The target is the bacterial DNA repair protein RadA, possibly a single domain of it.

Target sequence: MLSSSEDIAISPRIAFSAEVGLSGEIRPVTRIEQRISEAEKMGFEEILISKYNLKGLDKSRYKAIRINAVSKVEEVFQHLFA

Starting antibody Fv, with heavy (H:) and light (L:) chains each numbered sequentially: VH: QVQLQESGPGLVAPSQSLSITCTVSGFSLTKYIDNWVRQPPGKGLEWLGMIHSNGRTYYNSALKSRLSISKDNSKSQVFLKMNSLHTDDTARYYCARMTPKGMPYWGQGTTLTVSS VL: DIVLTQSPASLSASVGETVTITCRASGNLHMFVAWYQQKQGKSPQLLVYSAIKLADGVPSRFSGSGSGTQYSLKINSLQPEDFGSYYCQHILMYPYTFGGGTKLEIK

Predicted complex (target, then binder):
């Protein structure tokens, strides 16, 4: 289980690593590569991150986890139904 | 119009099993999560578990050893089974369908009384 | 499990008043909060999802707010049909627990 307030398991297979603003906007977090790596080691199939953390990220480094960018909390809800 | 309707046995003796069917009609979306929720008389709502449209299930850990949720897509039905009933399981049982816009669809509920 | 504590447990108010019901969580809910109305003898009805989004068909006198561990449901200009019980729920991670409820009585 993820142990940071910015890193949560929204389901047994989907992790979420971001901050959420007052209007539901998804904000980036520091050390996103470490957070993705931890989620991959824990066996999550997917991690949702801020689109602003996606810039400069080499997604090919993460073979066992899918990385999806979201910008609003409503988009996170949509991934619960994937 | 989306409708959910629960049907169940009404009265069951302790130690027996419960089987409740939720029949869903009027729903056109393919991605949803069906939840089972109960409410003992005069008390609040208790989440029991869920089944995703893709078949995955998750259960309230306190009840997991006694619960099973399944579905039949061809009949648009979701099933709740609970074993080893106690009088404390007396409640109104609801099915509710969750979509990306929350959980707007609830059945009218069916009452289960567990009594000798 | 995340525990939701609603306050007050009950309240009485007059038609036309504004009331606020709060839901405090044992952990950050990240806006994954819903509010429901349940009239006596009826099924719950969704009022708010994603903490702030009004469900279809819900009158604009209802609104949700909050972030983190604290969320509120506000009812402006209370109407006679608004009496009943109100519940918060989180859908952040299962179990998708409910708050203990708030009974609203109309004077």
């Amino acid at each position: 289980m993820l142990s940071s307030s910015e890193d949560i398991a929204i389901s047994p297979r989907i992790a979420f690593s971001a901050e959420v603003g007052l209007s539901g906007e998804i904000r980036p977090v520091t050390r996103i590569e470490q957070r993705i790596s931890e989620a991959e080691k824990m066996g999550f199939e997917e991690i949702l991150i801020s689109k602003y953390n996606l810039k400069g990220l080499d997604k090919s480094r993460y073979k066992a986890i899918r990385i999806n960018a979201v910008s609003k909390v409503e988009e996170v809800f949509q991934h619960l139904f994937a | 119009q989306v409708q959910l309707q629960e049907s169940g046995p009404g009265l069951v003796a302790p130690s027996q099993s419960l089987s409740i069917t939720c029949t869903v009609s009027g729903f056109s979306l393919t991605k949803y999560i069906d939840n089972w929720v109960r409410q003992p008389p005069g008390k609040g709502l208790e989440w029991l578990g869920m089944i995703h449209s893709n078949g995955r299930t998750y259960y309230n850990s306190a009840l997991k050893s006694r619960l099973s949720i399944s579905k039949d897509n061809s009949k648009s039905q979701v099933f709740l089974k609970m074993n080893s009933l106690h009088t404390d399981d007396t409640a109104r049982y609801y099915c509710a369908r969750m979509t990306p816009k929350g959980m707007p669809y609830w059945g009218q509920g069916t009452t289960l009384t567990v009594s000798s | 499990d995340i525990v939701l504590t609603q306050s007050p447990a009950s309240l009485s108010a007059s038609v036309g008043e504004t009331v606020t019901i709060t839901c405090r969580a044992s952990g950050n809910l990240h806006m994954f909060v819903a509010w429901y109305q349940q009239k006596q003898g009826k099924s719950p009805q969704l009022l708010v999802y994603s903490a702030i989004k009004l469900a279809d068909g819900v009158p604009s006198r209802f609104s949700g707010s909050g972030s983190g561990t604290q969320y509120s449901l506000k009812i402006n200009s209370l109407q006679p049909e608004d009496f009943g019980s109100y519940y918060c729920q989180h859908i952040l991670m299962y179990p998708y627990t409910f708050g203990g409820g708030t009974k609203l009585e109309i004077k």

All structures and effects here are a model's predictions, unverified by experiment.

## Candidate 1

Problem: H:Lys31 rests on the target's Phe81, and H:Tyr58 on its Pro12 (target residues carry no prefix). How do H:K31L and H:Y58D affect the starting design, the first reference?

Solution: Computed binding goes down. No reliable pose emerges, so the new contacts are unknown. Aspartate may be a poor substitute for a ring against proline.

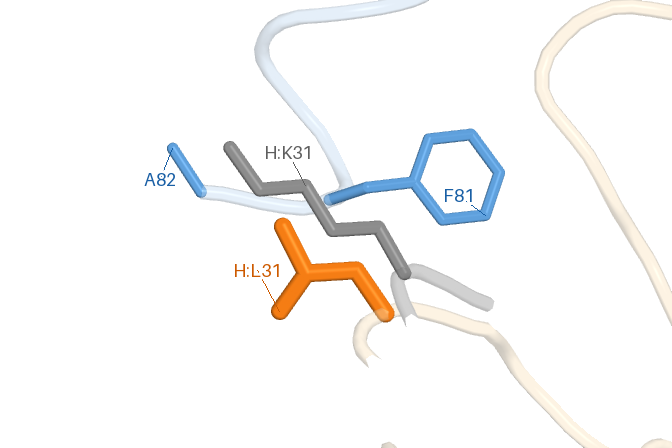
H:K31L beside Phe81 and Ala82, with the old side chain gray, the new one orange and target residues blue. Each close-up shows one of several predicted models, with close polar atoms joined by dashes; a bond that most other predictions lack is treated as absent in the text.

## Candidate 2

Problem: H:Ile33 in CDR-H1 contacts Phe81, while H:Asn54 grazes Ala82. What follows from H:I33M with H:N54S?

Solution: The modelled interface improves, and this becomes the reference. H:Met33 reaches both Leu80 and Phe81, H:Ser54 makes no lasting contact, and H:Arg56 gains a hydrogen bond to the Ala82 backbone. Flexible methionine may fit the hydrophobic helix end better, though either mutation could be responsible.

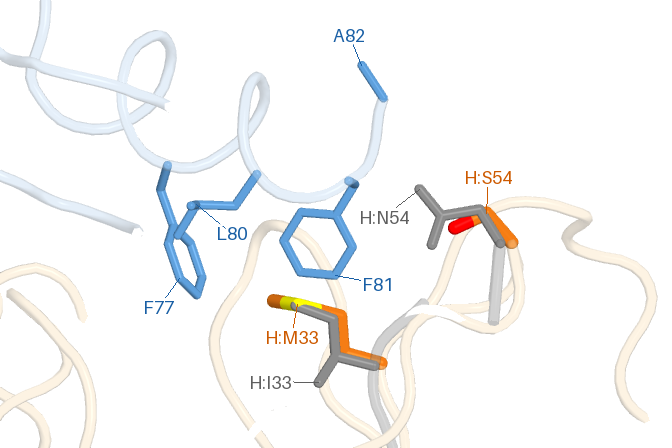
H:I33M and H:N54S with Phe77, Leu80, Phe81 and Ala82.

## Candidate 3

Problem: H:Tyr32 brushes Phe81, and L:Leu92 in CDR-L3 lies against Ile8. What do H:Y32D and L:L92V do?

Solution: The pair is predicted to be severely damaging, and the model finds no dependable pose. A new charge near Phe81 or a shorter reach toward Ile8 might be the cause.

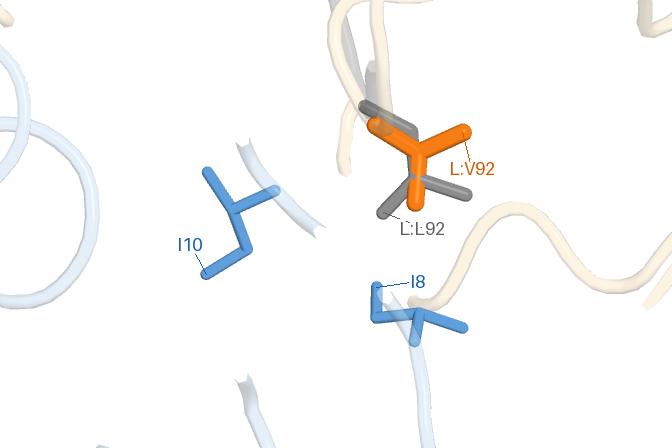
L:L92V beside Ile8 and Ile10.

## Candidate 4

Problem: H:Lys31 contacts Phe81, and H:Tyr58 contacts Pro12. How does H:K31R with H:Y58L compare?

Solution: It is a poorer predicted binder. H:Leu58 keeps Pro12, but H:Arg31 only skims Gln78, Phe81 and Ala82. Despite light-chain gains at Phe77 and Ile10, CDR-H3 loses contacts with Phe77 and Gln78, and L:Lys53 with Glu74. Looser packing along this helix may be the cost.

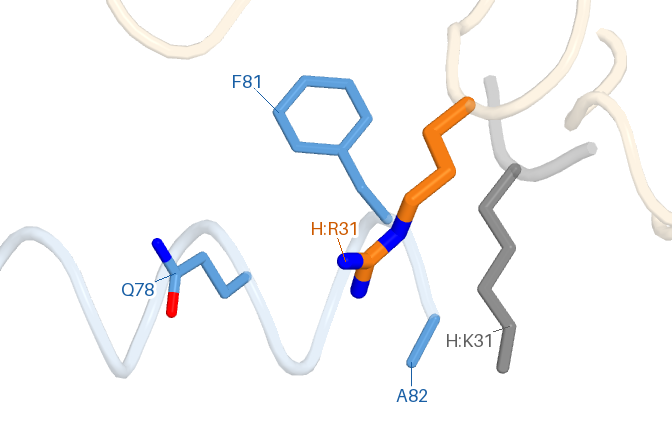
H:K31R near Gln78, Phe81 and Ala82.

## Candidate 5

Problem: L:His30 in CDR-L1 hydrogen-bonds to the Ser5 backbone and touches Ile8 and Val20, while L:Tyr96 grazes Leu80. What is the effect of L:H30Y with L:Y96P?

Solution: The modelled interface deteriorates. L:Tyr30 keeps Ile8 and Val20 without the hydrogen bond, L:Pro96 has no stable contact, and H:Pro100 gains Phe77. Tyrosine may fit awkwardly, or proline may distort CDR-L3.

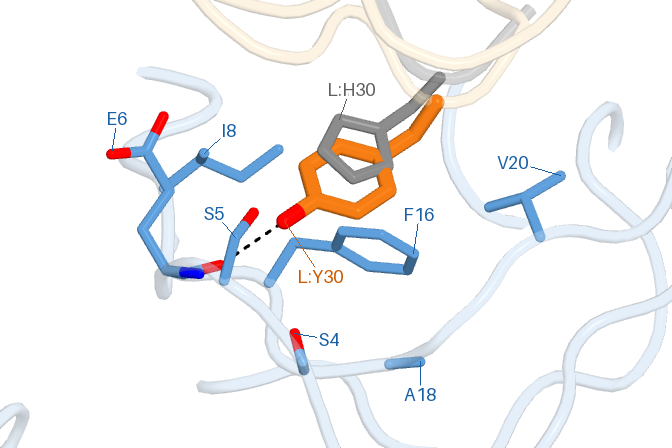
L:H30Y among Ser5, Ile8, Phe16 and Val20.

## Candidate 6

Problem: L:His30 still bonds to Ser5 and lies against Ile8 and Val20. What does L:H30I do alone?

Solution: Computed binding goes up, making this the reference. L:Ile30 gives up the hydrogen bond but adds Phe16 to Ile8 and Val20. Nearby contacts rearrange, with L:Phe32 gaining Phe77 and L:Leu92 gaining Ile10. These nonpolar strand residues probably suit a branched hydrocarbon better than a polar ring.

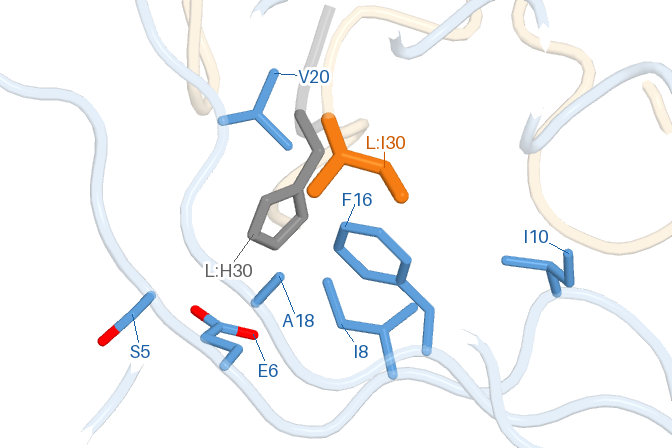
L:H30I among Ser5, Ile8, Phe16 and Val20.

## Candidate 7

Problem: H:Lys31 and H:His52 both touch Phe81, and the histidine hydrogen-bonds to the backbone of Leu80 and Ala82. What comes of H:K31L with H:H52Y?

Solution: This combination is predicted to be damaging. H:Leu31 retains Phe81, but H:Tyr52 keeps only the Leu80 bond, and H:Tyr58 loses Pro12. Compact histidine seems better shaped for the end of the helix, although H:K31L may share the blame.

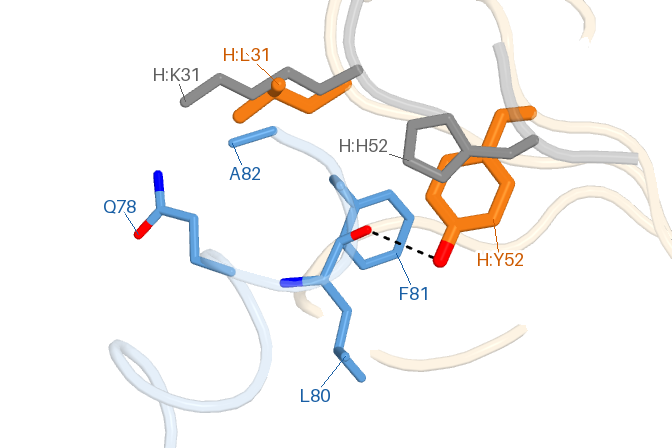
H:H52Y and H:K31L with Leu80, Phe81 and Ala82.

## Candidate 8

Problem: H:Met33 contacts Phe81, and L:Leu92 spans Ile8 and Ile10. What happens with the reversion H:M33I plus L:L92I?

Solution: Computed binding goes down. H:Ile33 still meets Phe81, but L:Ile92 reaches only Ile8, and neighbouring L:Met93 loses Ser11 and Pro12. Earlier branching at L:92 may loosen the loop against this strand, though the reversion could also matter.

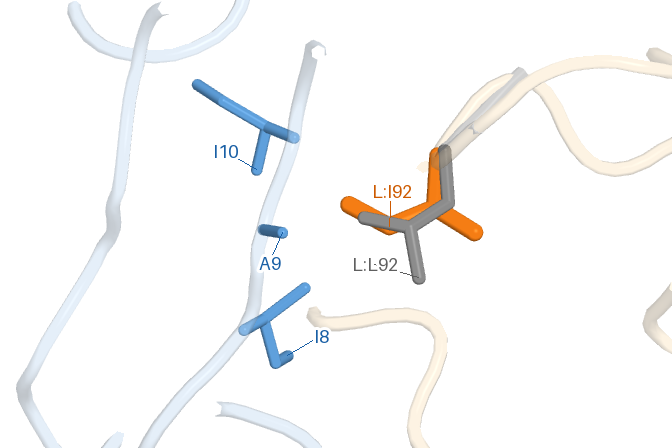
L:L92I beside Ile8, Ala9 and Ile10.

## Candidate 9

Problem: L:Asn28 has only a glancing contact with Ile8, as L:Tyr96 does with Leu80. How do L:N28S and L:Y96M fare?

Solution: The modelled interface deteriorates sharply. L:Ser28 brushes Ser4, Ser5 and Ile8, and L:Met96 has no lasting contact. CDR-H2 loses packing on Pro12 and Arg13, and L:Leu92 on Ile8. These distant losses suggest that L:Tyr96 may support the surrounding loops.

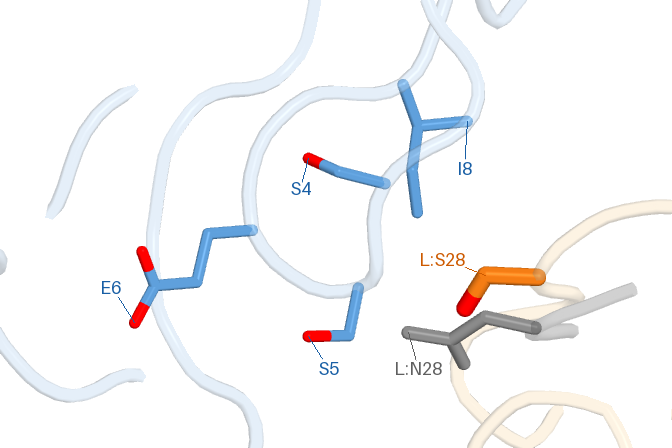
L:N28S near Ser4, Ser5 and Ile8.

## Candidate 10

Problem: H:Arg56 lies against Arg13 despite their like charges, and L:Leu92 covers Ile8 and Ile10. What results from H:R56Y with L:L92N?

Solution: This is a much poorer predicted binder. H:Tyr56 hydrogen-bonds to Arg13, but L:Asn92 hardly meets Ile8, Ala9 and Ile10, and H:His52 loses its Ala82 bond. A polar amide beside two isoleucines plausibly outweighs any relief of charge repulsion.

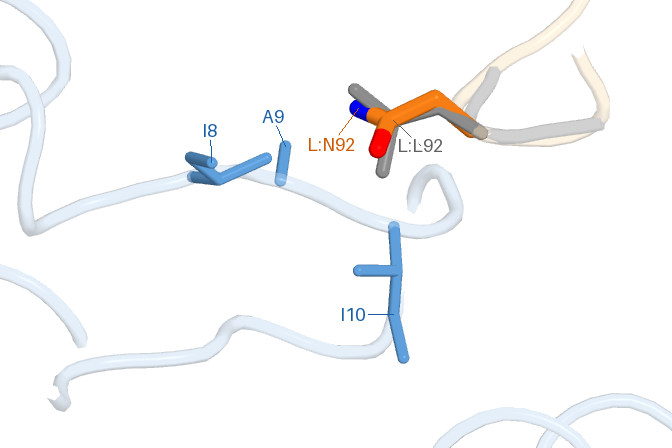
L:L92N beside Ile8, Ala9 and Ile10.

## Candidate 11

Problem: L:Asn28 grazes Ile8, while L:Phe32 sits on the helix residues Val73, Val76 and Phe77. What do L:N28R and L:F32L change?

Solution: The pair is predicted to be tolerated, and the reference stays. L:Arg28 touches Ser5 and hydrogen-bonds to its backbone, while L:Leu32 keeps Val73 and Phe77. The effects could be small, or could cancel.

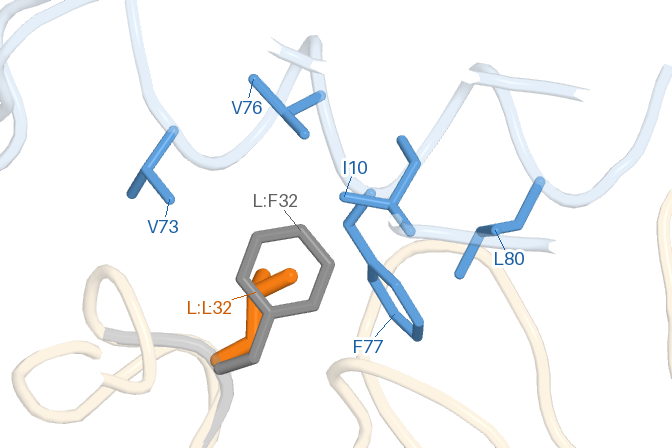
L:F32L facing Val73, Val76 and Phe77.

## Candidate 12

Problem: L:Phe32 covers Val73, Val76 and Phe77, and L:Met93 touches Ser11 and Pro12. What is the effect of L:F32W with L:M93F?

Solution: Computed binding goes down steeply. Both keep the old contacts and reach Ile10, with L:Phe93 adding Ala9, while L:Leu92 loses Ile10. The wider contacts do not explain the drop, though two larger rings may crowd the site.

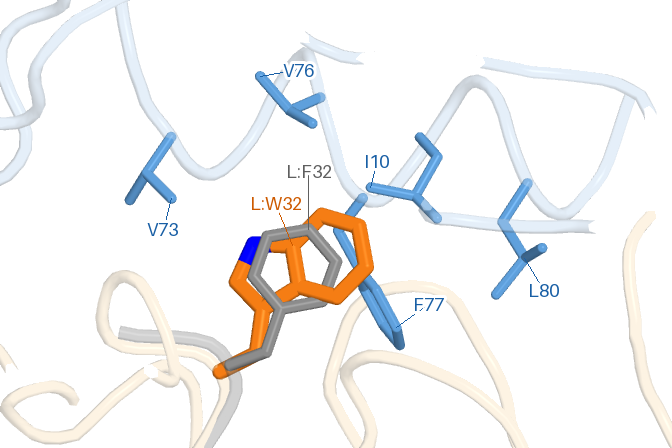
L:F32W facing Ile10, Val73, Val76 and Phe77.

## Candidate 13

Problem: L:Phe32 rests on Val73, Val76 and Phe77. What does L:F32L do by itself?

Solution: Computed binding is about unchanged, and the reference is kept. L:Leu32 contacts only Val73, so the ring seems dispensable here. By comparison, L:N28R in candidate 11 was probably close to neutral too.

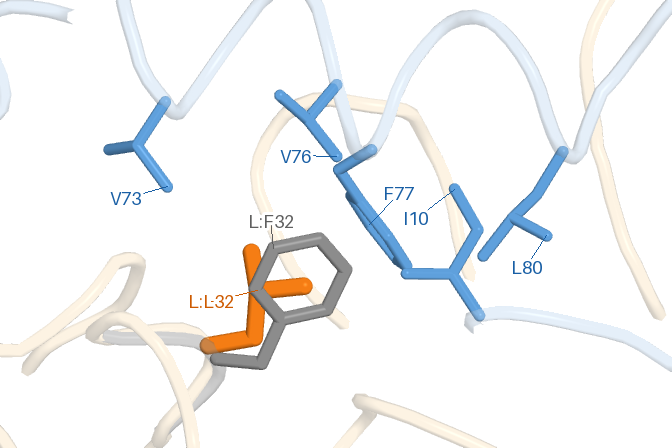
L:F32L facing Val73, Val76 and Phe77.

## Candidate 14

Problem: L:Asn28 skims Ile8, and L:Ser50 in CDR-L2 skims Glu74. What follows from L:N28D with L:S50N?

Solution: The pair is predicted to be advantageous and becomes the reference. L:Asp28 settles against Ile8, and L:Asn50 lightly touches Val73, Glu74 and Phe77. Such modest contacts leave the gain largely unexplained.

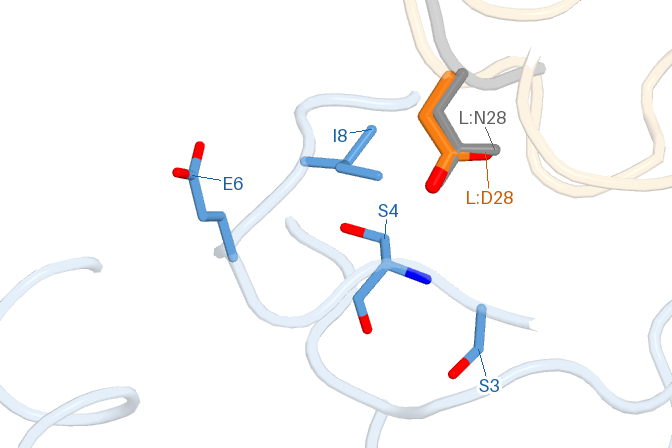
L:N28D near Ser3, Ser4, Glu6 and Ile8.

## Candidate 15

Problem: L:Ile52 touches Ser23, and L:Leu92 touches Ile8. How does L:I52L with L:L92P compare?

Solution: It is a better predicted binder and the new reference. The pose shifts, placing L:Leu52 on Leu22 and L:Pro92 on Phe77. H:Met98 gains Leu80, and H:Pro100 trades Gln78 for Glu74 and Phe77, while CDR-L1 gives up contacts with Val20 and Val76. Proline may reshape CDR-L3 and seat the antibody better on the helix, but neither mutation is tested alone.

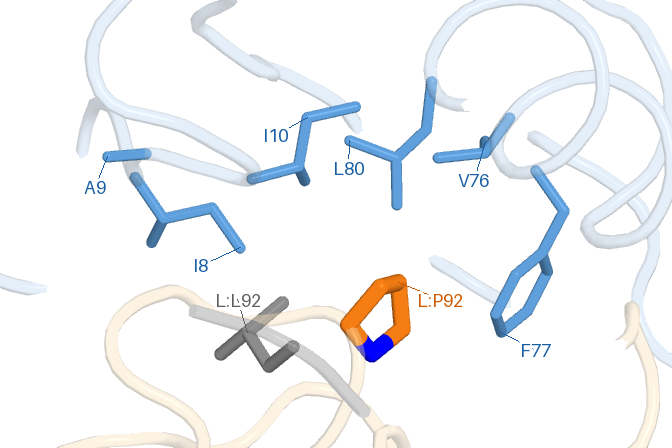
L:L92P with Ile8, Ile10, Phe77 and Leu80.

## Candidate 16

Problem: Neither L:Asp28 nor L:Pro95 has a persistent target contact in the reference. What do L:D28N and L:P95T do?

Solution: The modelled interface deteriorates greatly. L:Asn28 bonds to the Ser5 backbone and touches Ile8, while L:Thr95 stays clear of the target. CDR-L1 gains Val20, Val76 and Phe77, but H:Met33 and H:Met98 lose Leu80, and H:Pro100 loses Glu74. The light chain may gain at the heavy chain's expense.

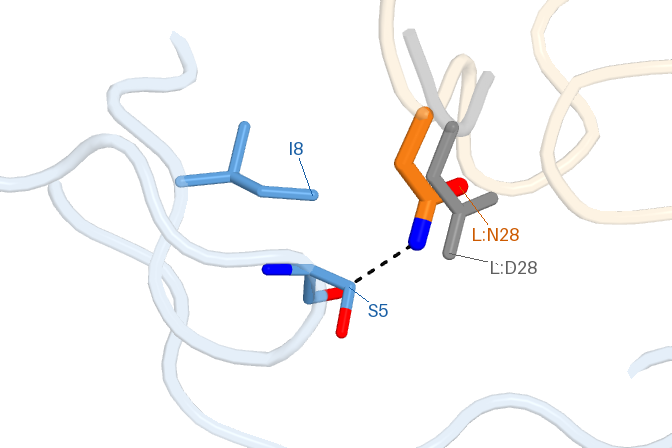
L:D28N near Ser5 and Ile8, with the old binder laid onto the new pose.

## Candidate 17

Problem: L:Asp28 has no lasting contact, and L:Leu52 rests on Leu22. What happens with the reversions L:D28N and L:L52I?

Solution: Computed binding goes far down. L:Asn28 again bonds to Ser5, and L:Ile52 loses steady contact. CDR-L1 gains packing, but H:Met98 loses Leu80, H:Pro100 loses Glu74, and H:His52 loses its Ala82 bond. The resemblance to candidate 16 suggests that L:Asp28 helps maintain the shifted pose, without proving it.

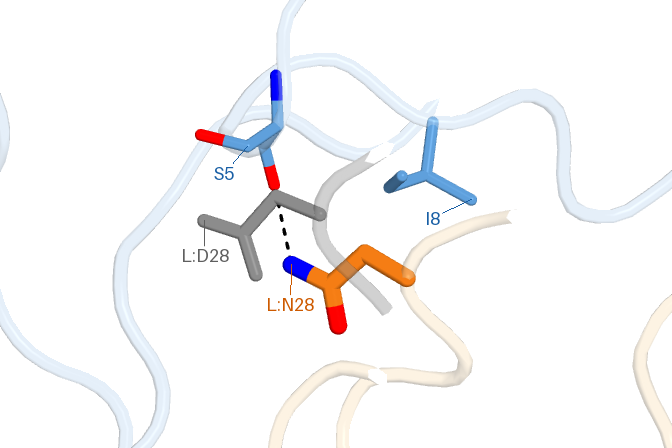
L:D28N near Ser5 and Ile8.

## What this target wants

Candidate 15 is the best overall, a far better predicted binder than the start, with a confidently modelled interface. It carries H:I33M, H:N54S, L:N28D, L:H30I, L:S50N, L:I52L and L:L92P.

Final sequence: VH: QVQLQESGPGLVAPSQSLSITCTVSGFSLTKYMDNWVRQPPGKGLEWLGMIHSSGRTYYNSALKSRLSISKDNSKSQVFLKMNSLHTDDTARYYCARMTPKGMPYWGQGTTLTVSS VL: DIVLTQSPASLSASVGETVTITCRASGDLIMFVAWYQQKQGKSPQLLVYNALKLADGVPSRFSGSGSGTQYSLKINSLQPEDFGSYYCQHIPMYPYTFGGGTKLEIK

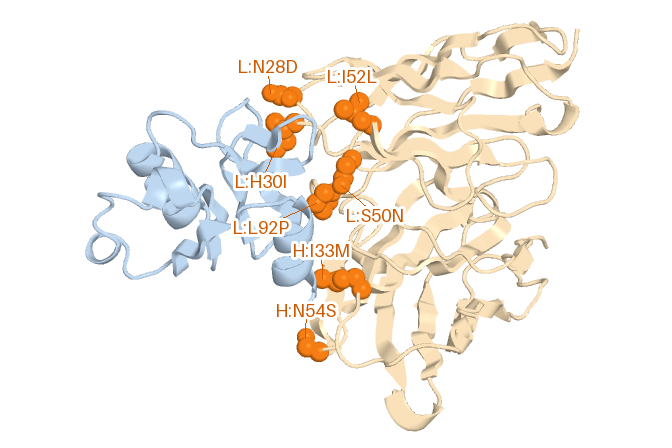
The final complex, with the target pale blue, the binder pale orange and the mutated side chains as orange spheres.

The predictions favor nonpolar cover for the helix face of Phe77, Leu80 and Phe81, supplied by flexible H:Met33 and H:Met98 and compact H:Pro100 and L:Pro92. At the helix end they favor H:Lys31 against Phe81, and H:His52 hydrogen-bonding to the backbone of residues 80 to 82.

The patch of Ile8, Phe16 and Val20 suits hydrophobic CDR-L1 residues. Isoleucine at L:30 is the only gain traced to a single mutation, and L:32 accepts phenylalanine or, before the pose shift, leucine. Around these patches, L:Leu52 meets Leu22, H:Tyr58 covers Pro12 and Arg13, and L:Tyr94 and L:Tyr96 hydrogen-bond to the backbone of Ala9 and Ile10. Aspartate appears preferable to asparagine at L:28 in the final pose.

The warnings all come from paired mutations, so they are tentative. The predictions disfavor enlarging L:32 and L:93 together, placing valine, isoleucine or asparagine at L:92, putting aspartate at H:32 or H:58, and replacing H:Lys31, H:His52, L:Pro95 or L:Tyr96. Hydrogen bonds to Ser5 bring no evident benefit and are best not pursued at the cost of hydrophobic packing.